# Designing a minibinder against a putative zinc protease from Guyparkeria

The target was a putative ATP-dependent zinc protease domain-containing protein from Guyparkeria, or possibly one domain of it.

Target sequence: MSRYRIAGTGTIGAAMLACLLAVPVQADDDTHKQIFGYIEDVRVMELERNMRGKLDTGATTSSIDAREIEKFEKDGEDWVRFTVVNRDTEEDQQLEEPVTRIVHIKRHGKDSQERYVVELDLCIGDRLITEEVSLTNREKWNYPLLVGRNHLAGHVLVDSAVKDTREPSCE

Starting binder, 75 residues: QQQQLDDDELKDAIAQIMDEFRGGKYDTAVYYPNSSDPNAPSTLELIAADGTTSTVELNPNETPEERRRRLRRQQ

Backbone model:
Amino acid sequence: MSRYRIAGTGTIGAAMLACLLAVPVQADDDTHKQIFGYIEDVRVMELERNMRGKLDTGATTSSIDAREIEKFEKDGEDWVRFTVVNRDTEEDQQLEEPVTRIVHIKRHGKDSQERYVVELDLCIGDRLITEEVSLTNREKWNYPLLVGRNHLAGHVLVDSAVKDTREPSCE
Amino acid sequence: QQQQLDDDELKDAIAQIMDEFRGGKYDTAVYYPNSSDPNAPSTLELIAADGTTSTVELNPNETPEERRRRLRRQQ
């Protein structure tokens, strides 16, 4: 687009021919970023449903509102069992996922607290993105899903003035 | 009167900071309470996977949103 504008200021006929000669910025390349609002419905593929997500460029790692978080061992590997509550229906959904990372919080006079990180598949618009999601009690937050830069980078530009611009369409 | 975050507020604050501060990816946070002055900040040490550390203050009279704004200005 920018090369067409530059050429368009000079000679219209030549600029149009240059555009027809396969300018390298043609849109058939999957230009990977799409514009979304700061709040969107995001499909969490492992839950087979949508969650309302804040698309937050200030957060490094995505997080999901989870309860009853319990680590266990399966075939010698760390796994975590956790419950995601549907805030609209009060339906509980339990997931079991491999732990990809354990975050430690150490406080004087208390046992070390652990927070578990898993990978979840998020569908944002038509983009299916697998990245880390921290399991956090987000009951006090308005949005149960926080979509951080790990899921946004390379895929999403956030428009802070709008929300609810599209539905997930990965399947 | 101590003006410390309650236990749940502290857990939430530490989690938020670990997720947001300076774009870092931190594996460990170590909390150091203020010991003798209830109006003095407490300290949070954030440790990345490569061992790099950052230090963050937690102010006792600060709302979560005020803290978020303050810490973003320090990035």
């Amino acid at each position: 687009m920018s090369r067409y504008r530059i050429a368009g200021t000079g000679t219209i006929g030549a600029a149009m021919l240059a555009c027809l000669l396969a300018v390298p910025v043609q849109a058939d390349d999957d230009t990977h970023k799409q514009i979304f609002g700061y709040i969107e419905d995001v499909r969490v593929m492992e839950l087979e449903r949508n969650m309302r997500g804040k698309l937050d460029t200030g957060a490094t790692t995505s997080s999901i509102d989870a309860r009853e978080i319990e680590k266990f061992e399966k075939d010698g590997e760390d796994w975590v069992r956790f419950t995601v509550v549907n805030r609209d229906t009060e339906e509980d959904q339990q997931l079991e996922e491999p732990v990809t990372r354990i975050v430690h919080i150490k406080r004087h006079g208390k046992d070390s607290q652990e927070r578990y990180v898993v990978e979840l598949d998020l569908c944002i618009g038509d983009r299916l993105i697998t990245e880390e999601v921290s399991l956090t009690n987000r009951e006090k937050w308005n949005y149960p899903l926080l979509v951080g830069r790990n899921h946004l980078a390379g895929h999403v530009l956030v428009d802070s003035a709008v929300k609810d611009t599209r539905e997930p369409s990965c399947e | 009167q101590q003006q410390q975050l309650d236990d749940d507020e502290l857990k939430d604050a530490i989690a938020q900071i670990m997720d947001e501060f300076r774009g870092g990816k931190y594996d460990t946070a170590v909390y150091y309470p203020n010991s003798s002055d209830p109006n003095a900040p407490s300290t949070l040490e954030l440790i990345a996977a490569d061992g790099t550390t950052s230090t963050v203050e937690l102010n006792p009279n600060e709302t979560p949103e005020e803290r978020r704004r303050r810490l973003r200005r320090q990035q």

All structures and shifts in binding described here were computed, and none was checked by measurement.

## Trial 1: K11D, I14F and V30D

Here K11D, I14F and V30D sharply lowered predicted binding. In the binder's first helix, K11 had rested against target R107 and Q113, and I14 against target I105. V30, on its first strand, had touched target K106. The variant could not be placed reliably, so its contacts were unknown. Phenylalanine may have crowded target I105, or aspartate may have unsettled the helix or strand, but no single change could be blamed. The starting design remained the running best.

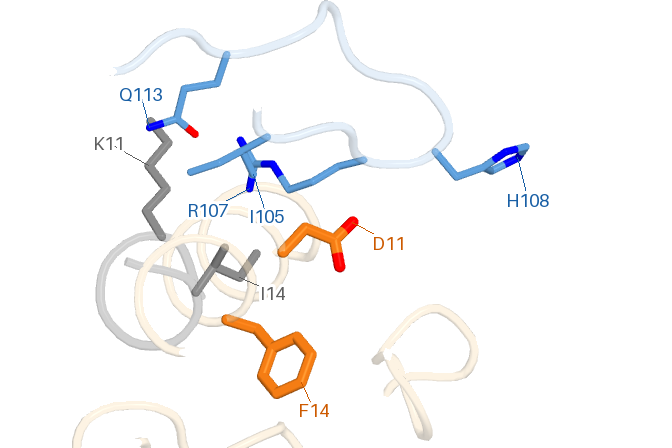
K11D and I14F laid onto the earlier pose near target I105, R107, H108 and Q113, with old side chains gray, new ones orange and target residues blue. Dashes in these pictures mark polar contacts in a single prediction; the description keeps to bonds found in a majority of the models.

## Trial 2: G24L and D27Y

G24L with D27Y was expected to weaken binding greatly. The backbone of binder loop residue G24 had hydrogen-bonded to target T60. On the first strand, D27 had formed a salt bridge with target R101 and paired its backbone with target H104. No dependable model of the new complex emerged. Glycine allows backbone angles that leucine resists, and tyrosine cannot form a salt bridge, so either change could have hurt. Both were dropped.

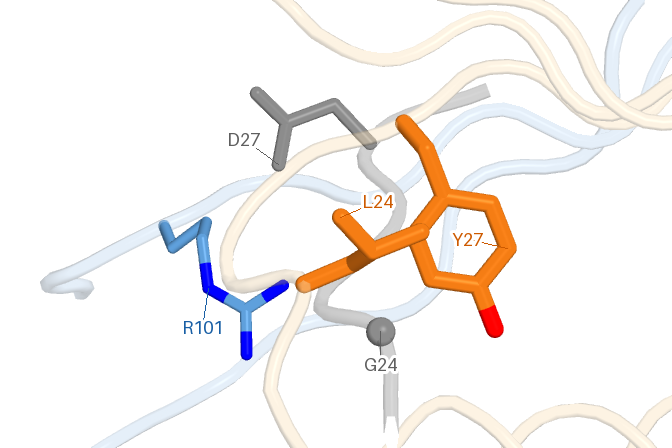
G24L and D27Y laid onto the earlier pose, with target R101.

## Trial 3: V30Y and Y31L

The V30Y and Y31L variant was predicted to be a worse binder than the running best. These neighbours sat on the binder's first strand, where V30 had touched target K106, and Y31 had paired with the K106 backbone while leaning on target R107. The variant's placement was too uncertain for contacts to explain the loss, and the pair was set aside.

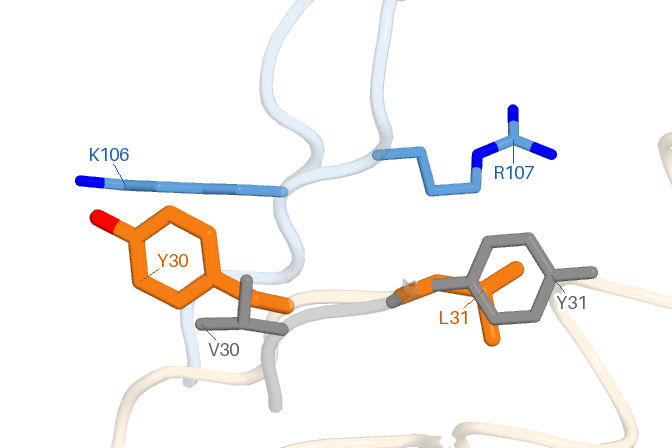
V30Y and Y31L beside target K106 and R107.

## Trial 4: M18A

Here M18A lowered modelled binding. The methionine had reached from the first helix to target V103, whereas alanine only grazed target R115. Binder D27 also lost its salt bridge with target R101, though binder D19 gained one with R115 and binder A29 met target I105. The likely lesson was that the hydrophobic surface at V103 needed a longer side chain to cover it. M18 stayed.

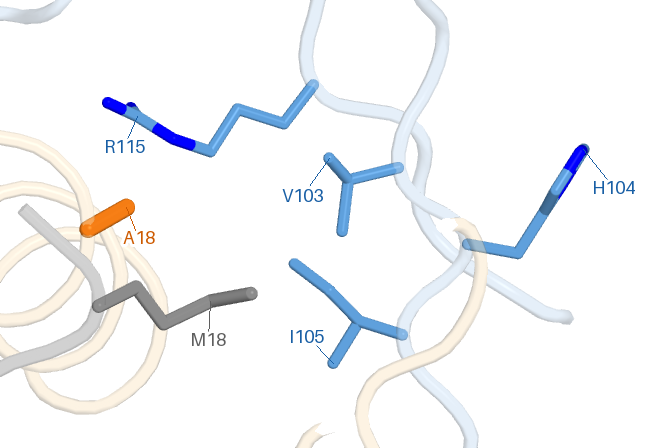
M18A with target V103, H104, I105 and R115.

## Trial 5: K25Y

K25Y was expected to weaken binding severely. This binder loop lysine had formed a salt bridge with target E132 and lain against target R101, despite their shared positive charge. The tyrosine variant had no trustworthy pose. The loop may have needed the lysine's charge or been unable to house a rigid ring, and K25 was retained.

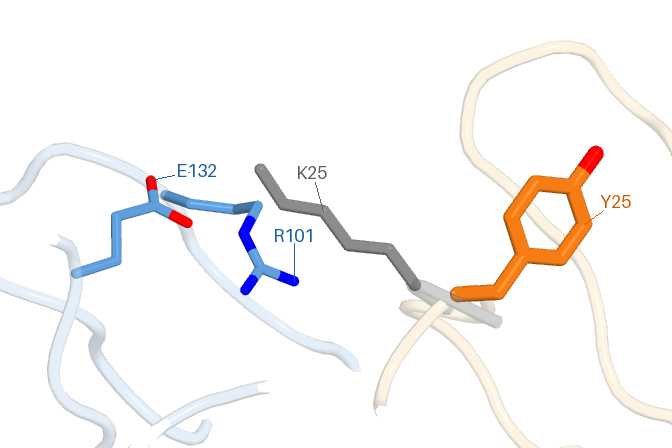
K25Y laid onto the earlier pose near target R101 and E132.

## Trial 6: Y31L, P33E and L58I

With Y31L, P33E and L58I, the design was computed to be a better binder than the running best. L31 kept the tyrosine's backbone pairing with target K106 and its contact with target R107. In the following loop, P33 had made no lasting contact, but E33 formed a salt bridge with R107. Position 58, on the third strand, had no steady partner before or after.

Elsewhere, binder D19 gained bonds to target R115 and T136, and binder E20 paired with the backbone of target T60. Binder K25 let go of target R101 and E132, so those contacts alone probably did not explain trial 5. The E33 salt bridge was a plausible source of the gain, but it was not tested alone. All three changes were carried forward.

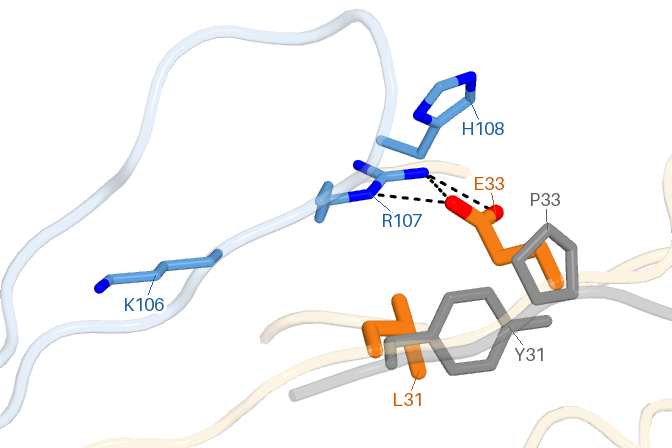
Y31L and P33E with target K106, R107 and H108.

## Trial 7: D27E

Here D27E kept predicted binding about steady. In the running best, this strand residue held target H104 through a backbone hydrogen bond, which glutamate preserved. That probably explained why a longer acid mattered little. Binder D12 gained a salt bridge with target K140 without evident benefit, and D27 stayed.

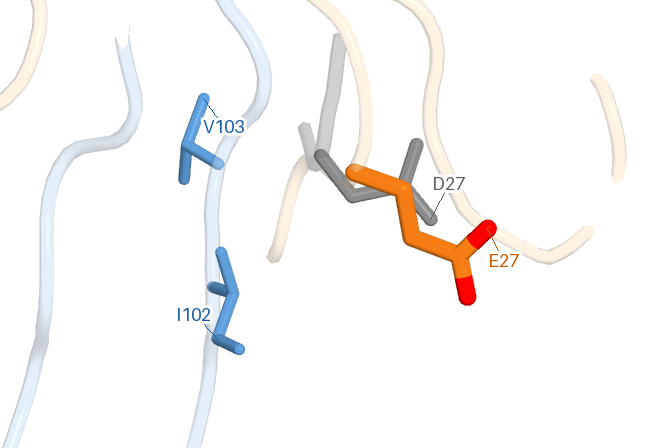
D27E near target I102 and V103.

## Trial 8: S35N

S35N was expected to leave binding much as it was. Neither small polar residue made a lasting target contact from this binder loop, which fitted the result. The salt bridge from binder D12 to target K140 appeared again, and the change was not adopted.

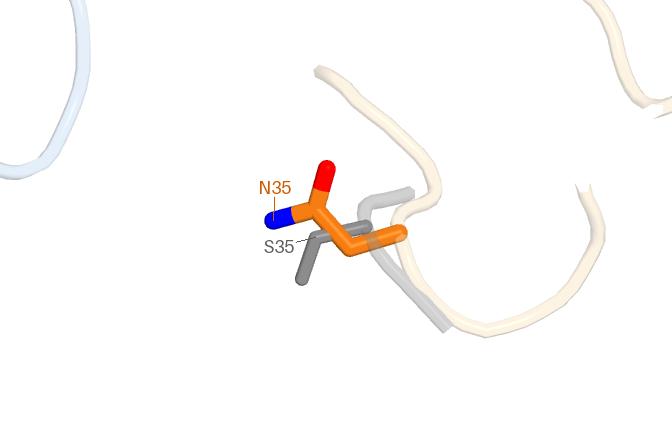
S35N, with no target residue close enough to draw.

## Trial 9: L31W and R72Y

The L31W and R72Y variant was modelled as a worse binder than the running best. W31 still paired with the backbone of target K106 and touched target R107. On the second helix, R72 had formed a salt bridge with target D56, while Y72 found no steady partner. Binder R68 picked up D56 instead, and binder D19 lost its hydrogen bond to target T136. Either tryptophan's bulk or the missing arginine could have been responsible, and neither change was kept.

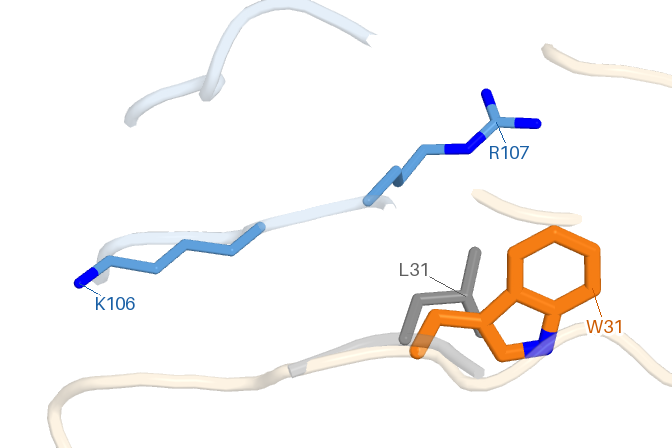
L31W beside target K106 and R107.

## Trial 10: K11N

Here K11N held computed binding roughly level. On the first helix, lysine's packing against target Q113 gave way to a hydrogen bond from asparagine to the same residue. This looked like an even trade, suggesting that position 11 did not need a positive charge. The running best was unchanged.

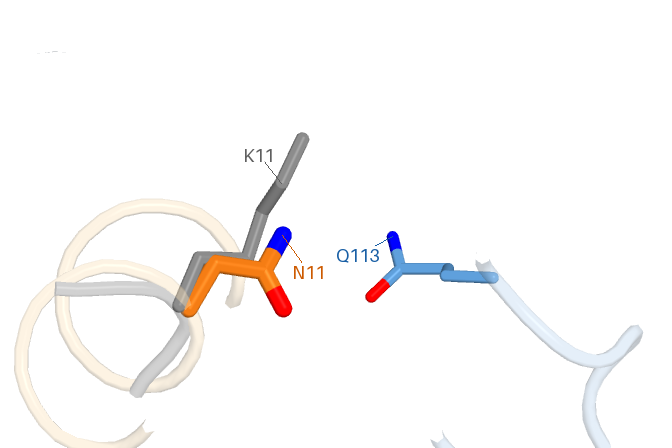
K11N next to target Q113.

## Trial 11: E20R

E20R was expected to improve binding. The glutamate, on the first helix, had touched target A59 and L146 and hydrogen-bonded through its backbone to target T60, but it also sat close to the negative charge of target D56. Arginine formed a salt bridge with D56 and lay along target G58 and A59.

Nearby, binder M18 reached target I105 and the backbone of binder G23 bonded to target R149. Binder D19 exchanged hydrogen bonds with target T61, S134 and T136 for one with T60. Replacing repulsion with attraction was the simplest reading of the gain, and R20 joined the running best.

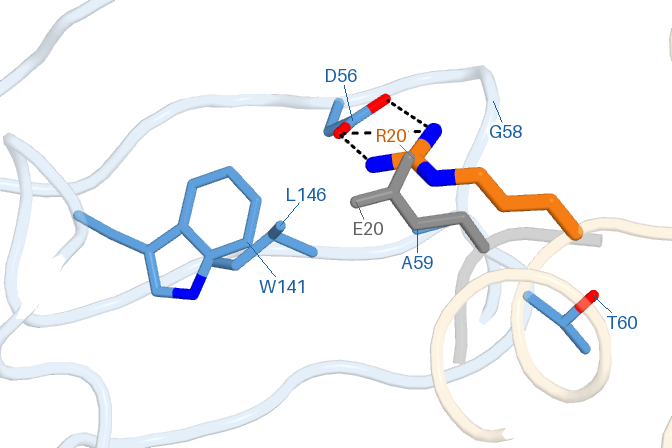
E20R among target D56, G58, A59, T60, W141 and L146.

## Trial 12: D12Y and R20Y

The D12Y and R20Y variant was predicted to be about as good a binder as the running best. The first helix gave up two salt bridges, from D12 to target K140 and from R20 to target D56, and neither tyrosine made a steady contact. The contacts did not explain the tie, and the binder adopted a different pose, which made comparison difficult. Avoiding an acid at position 20 may have mattered more than the salt bridge itself. Neither change was carried forward.

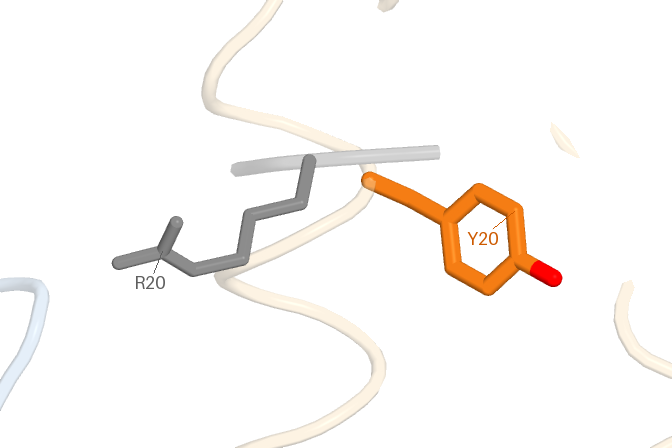
R20Y with the old binder laid onto the new pose and no target residue close enough to draw.

## Trial 13: V30Y

Here V30Y left modelled binding about level. Tyrosine rested against target K106 as valine had, and binder A15 gained a contact with target R115. The strand apparently had room for a ring but got little from it, so V30 stayed. Both changes from trial 3 had now been tolerated in other designs, suggesting that the earlier loss depended on their combination or on the surrounding sequence.

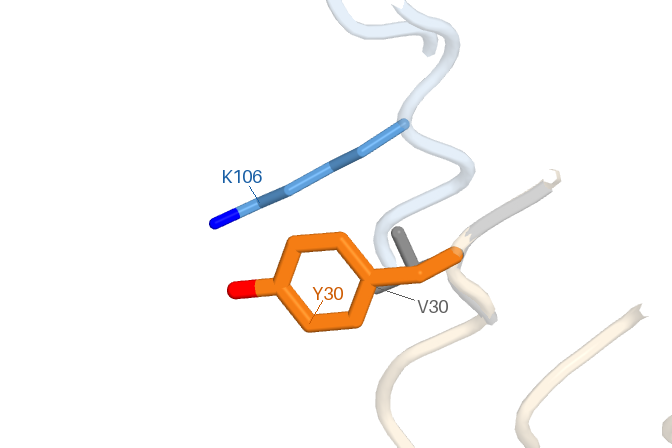
V30Y beside target K106.

## Trial 14: L31D

L31D was expected to weaken binding by a large margin. Leucine had paired with the backbone of target K106 and leaned on target R107, whereas the aspartate variant could not be positioned with confidence. An acid might seem a natural match for those basic residues, but aspartate offers little packing surface and is a poor strand former. Those drawbacks probably outweighed any attraction, and L31 was retained.

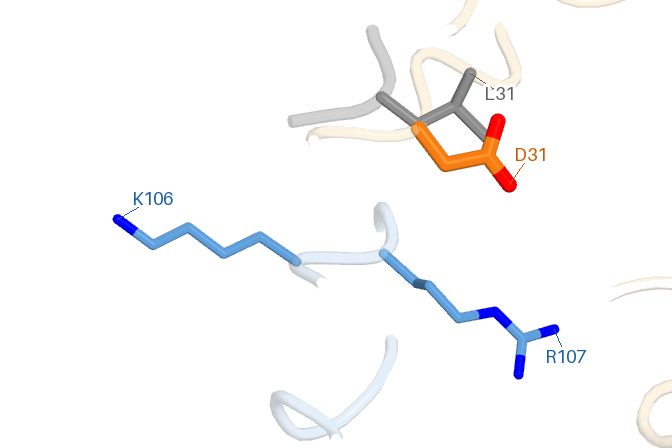
L31D with target K106 and R107.

## Trial 15: K11Y and D12E

With K11Y and D12E, the design was computed to be a better binder than the running best. K11 had touched only target Q113. Y11 spread across target I105, R107 and Q113 and hydrogen-bonded to the backbone of target D111, a setting suited to a broad ring with a polar tip. Next along the helix, the longer acid at position 12 switched its salt bridge from target K140 to target R115.

Binder A15 also met R115, and binder D19 gained contacts with target A59 and T61, while binder Y26 lost a hydrogen bond to target R101. Either change could have contributed, and both were carried forward.

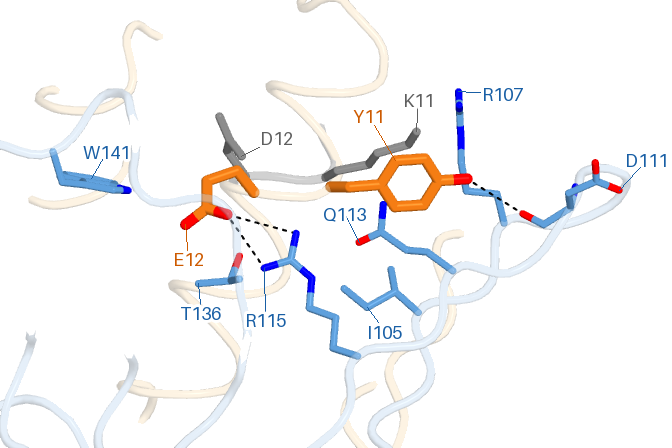
K11Y and D12E with target I105, R107, D111, Q113 and R115.

## Trial 16: Y11F, Q16D and L31Y

Here Y11F, Q16D and L31Y lowered predicted binding. F11 still touched target I105 and Q113 and traded target R107 for R115, but without the hydroxyl it lost the bond to target D111. On the same helix, Q16 had rested on target W141, while the shorter D16 had no lasting contact. Y31 kept leucine's strand contacts. Binder D19 replaced E12 as the salt-bridge partner of R115 and left target A59 and T61. The losses at positions 11 and 16 were plausible causes, though neither was isolated, and all three changes were dropped.

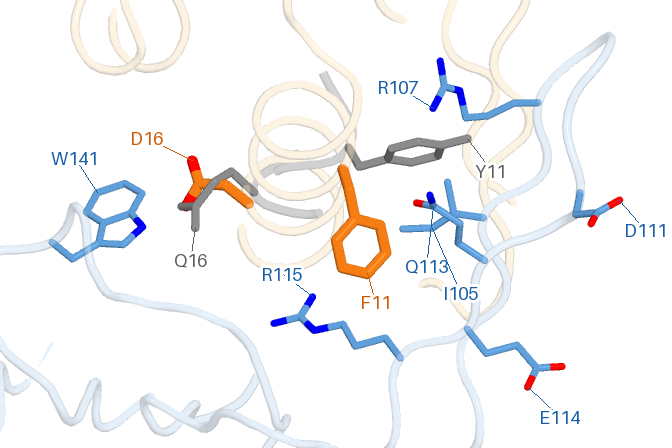
Y11F and Q16D with target I105, R107, D111, Q113, R115 and W141.

## Trial 17: R20E and S35N

R20E with S35N was expected to weaken binding. Glutamate still touched target A59 but lost arginine's salt bridge with target D56, and binder G23 lost its hydrogen bond to target R149. Loop position 35 again had no steady contact. Since S35N alone had been neutral and E20R alone had helped, position 20 was the probable cause. The running best stood.

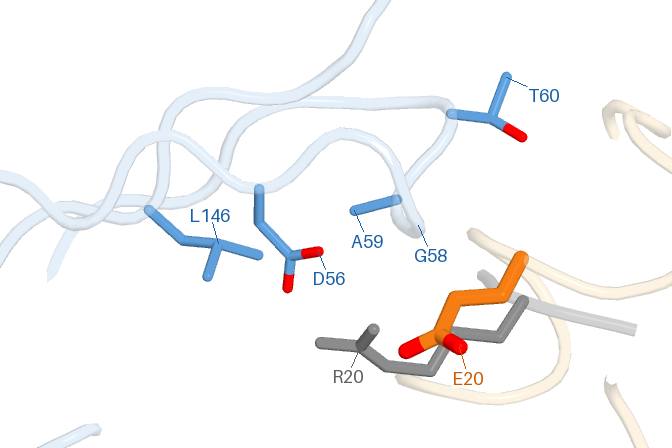
R20E near target D56, G58, A59, T60 and L146.

## The final design

The overall best came from trial 15 and carried K11Y, D12E, E20R, Y31L, P33E and L58I. It was predicted to bind far better than the starting design, and its interface was modelled with confidence.

Final sequence: QQQQLDDDELYEAIAQIMDRFRGGKYDTAVLYENSSDPNAPSTLELIAADGTTSTVEINPNETPEERRRRLRRQQ

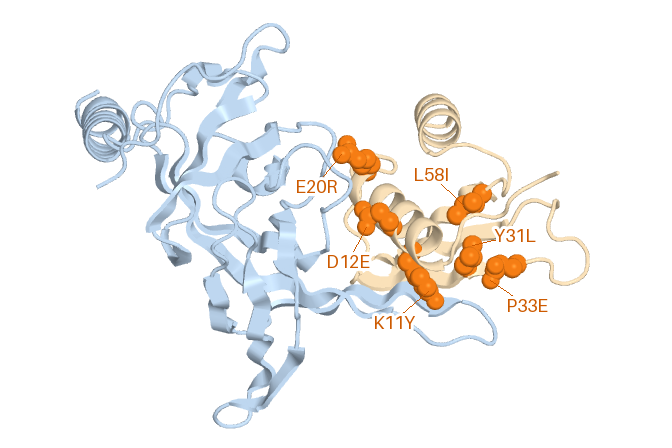
The whole final complex, with the target pale blue, the binder pale orange and side chains that differ from the start as orange spheres.

## What this target wanted from a binder

The predictions favored a binder strand whose positions 27, 29 and 31 paired with the backbone of target H104 and K106. Position 27 accepted either acid, and position 30 accepted valine or, beside L31, tyrosine. The best design surrounded target R107 with packing from L31 and Y11 and salt bridges from D7 and E33.

Along the first helix, the predictions favored a long hydrophobic side chain at 18, over target V103 and I105, and arginine rather than glutamate at 20, facing target D56. Tyrosine at 11 and glutamate at 12 helped as a pair. The best design also kept Q16 against target W141, D19 and G24 bonded to target T60, and K25 paired with target E132.

The clearest things to avoid were alanine at 18, glutamate at 20, tyrosine at 25 and aspartate at 31. I14F, Q16D, G24L, D27Y and V30D appeared only in losing combinations, so they remained suspects. Matching charges seemed to pay when the strand pairing and hydrophobic packing stayed intact.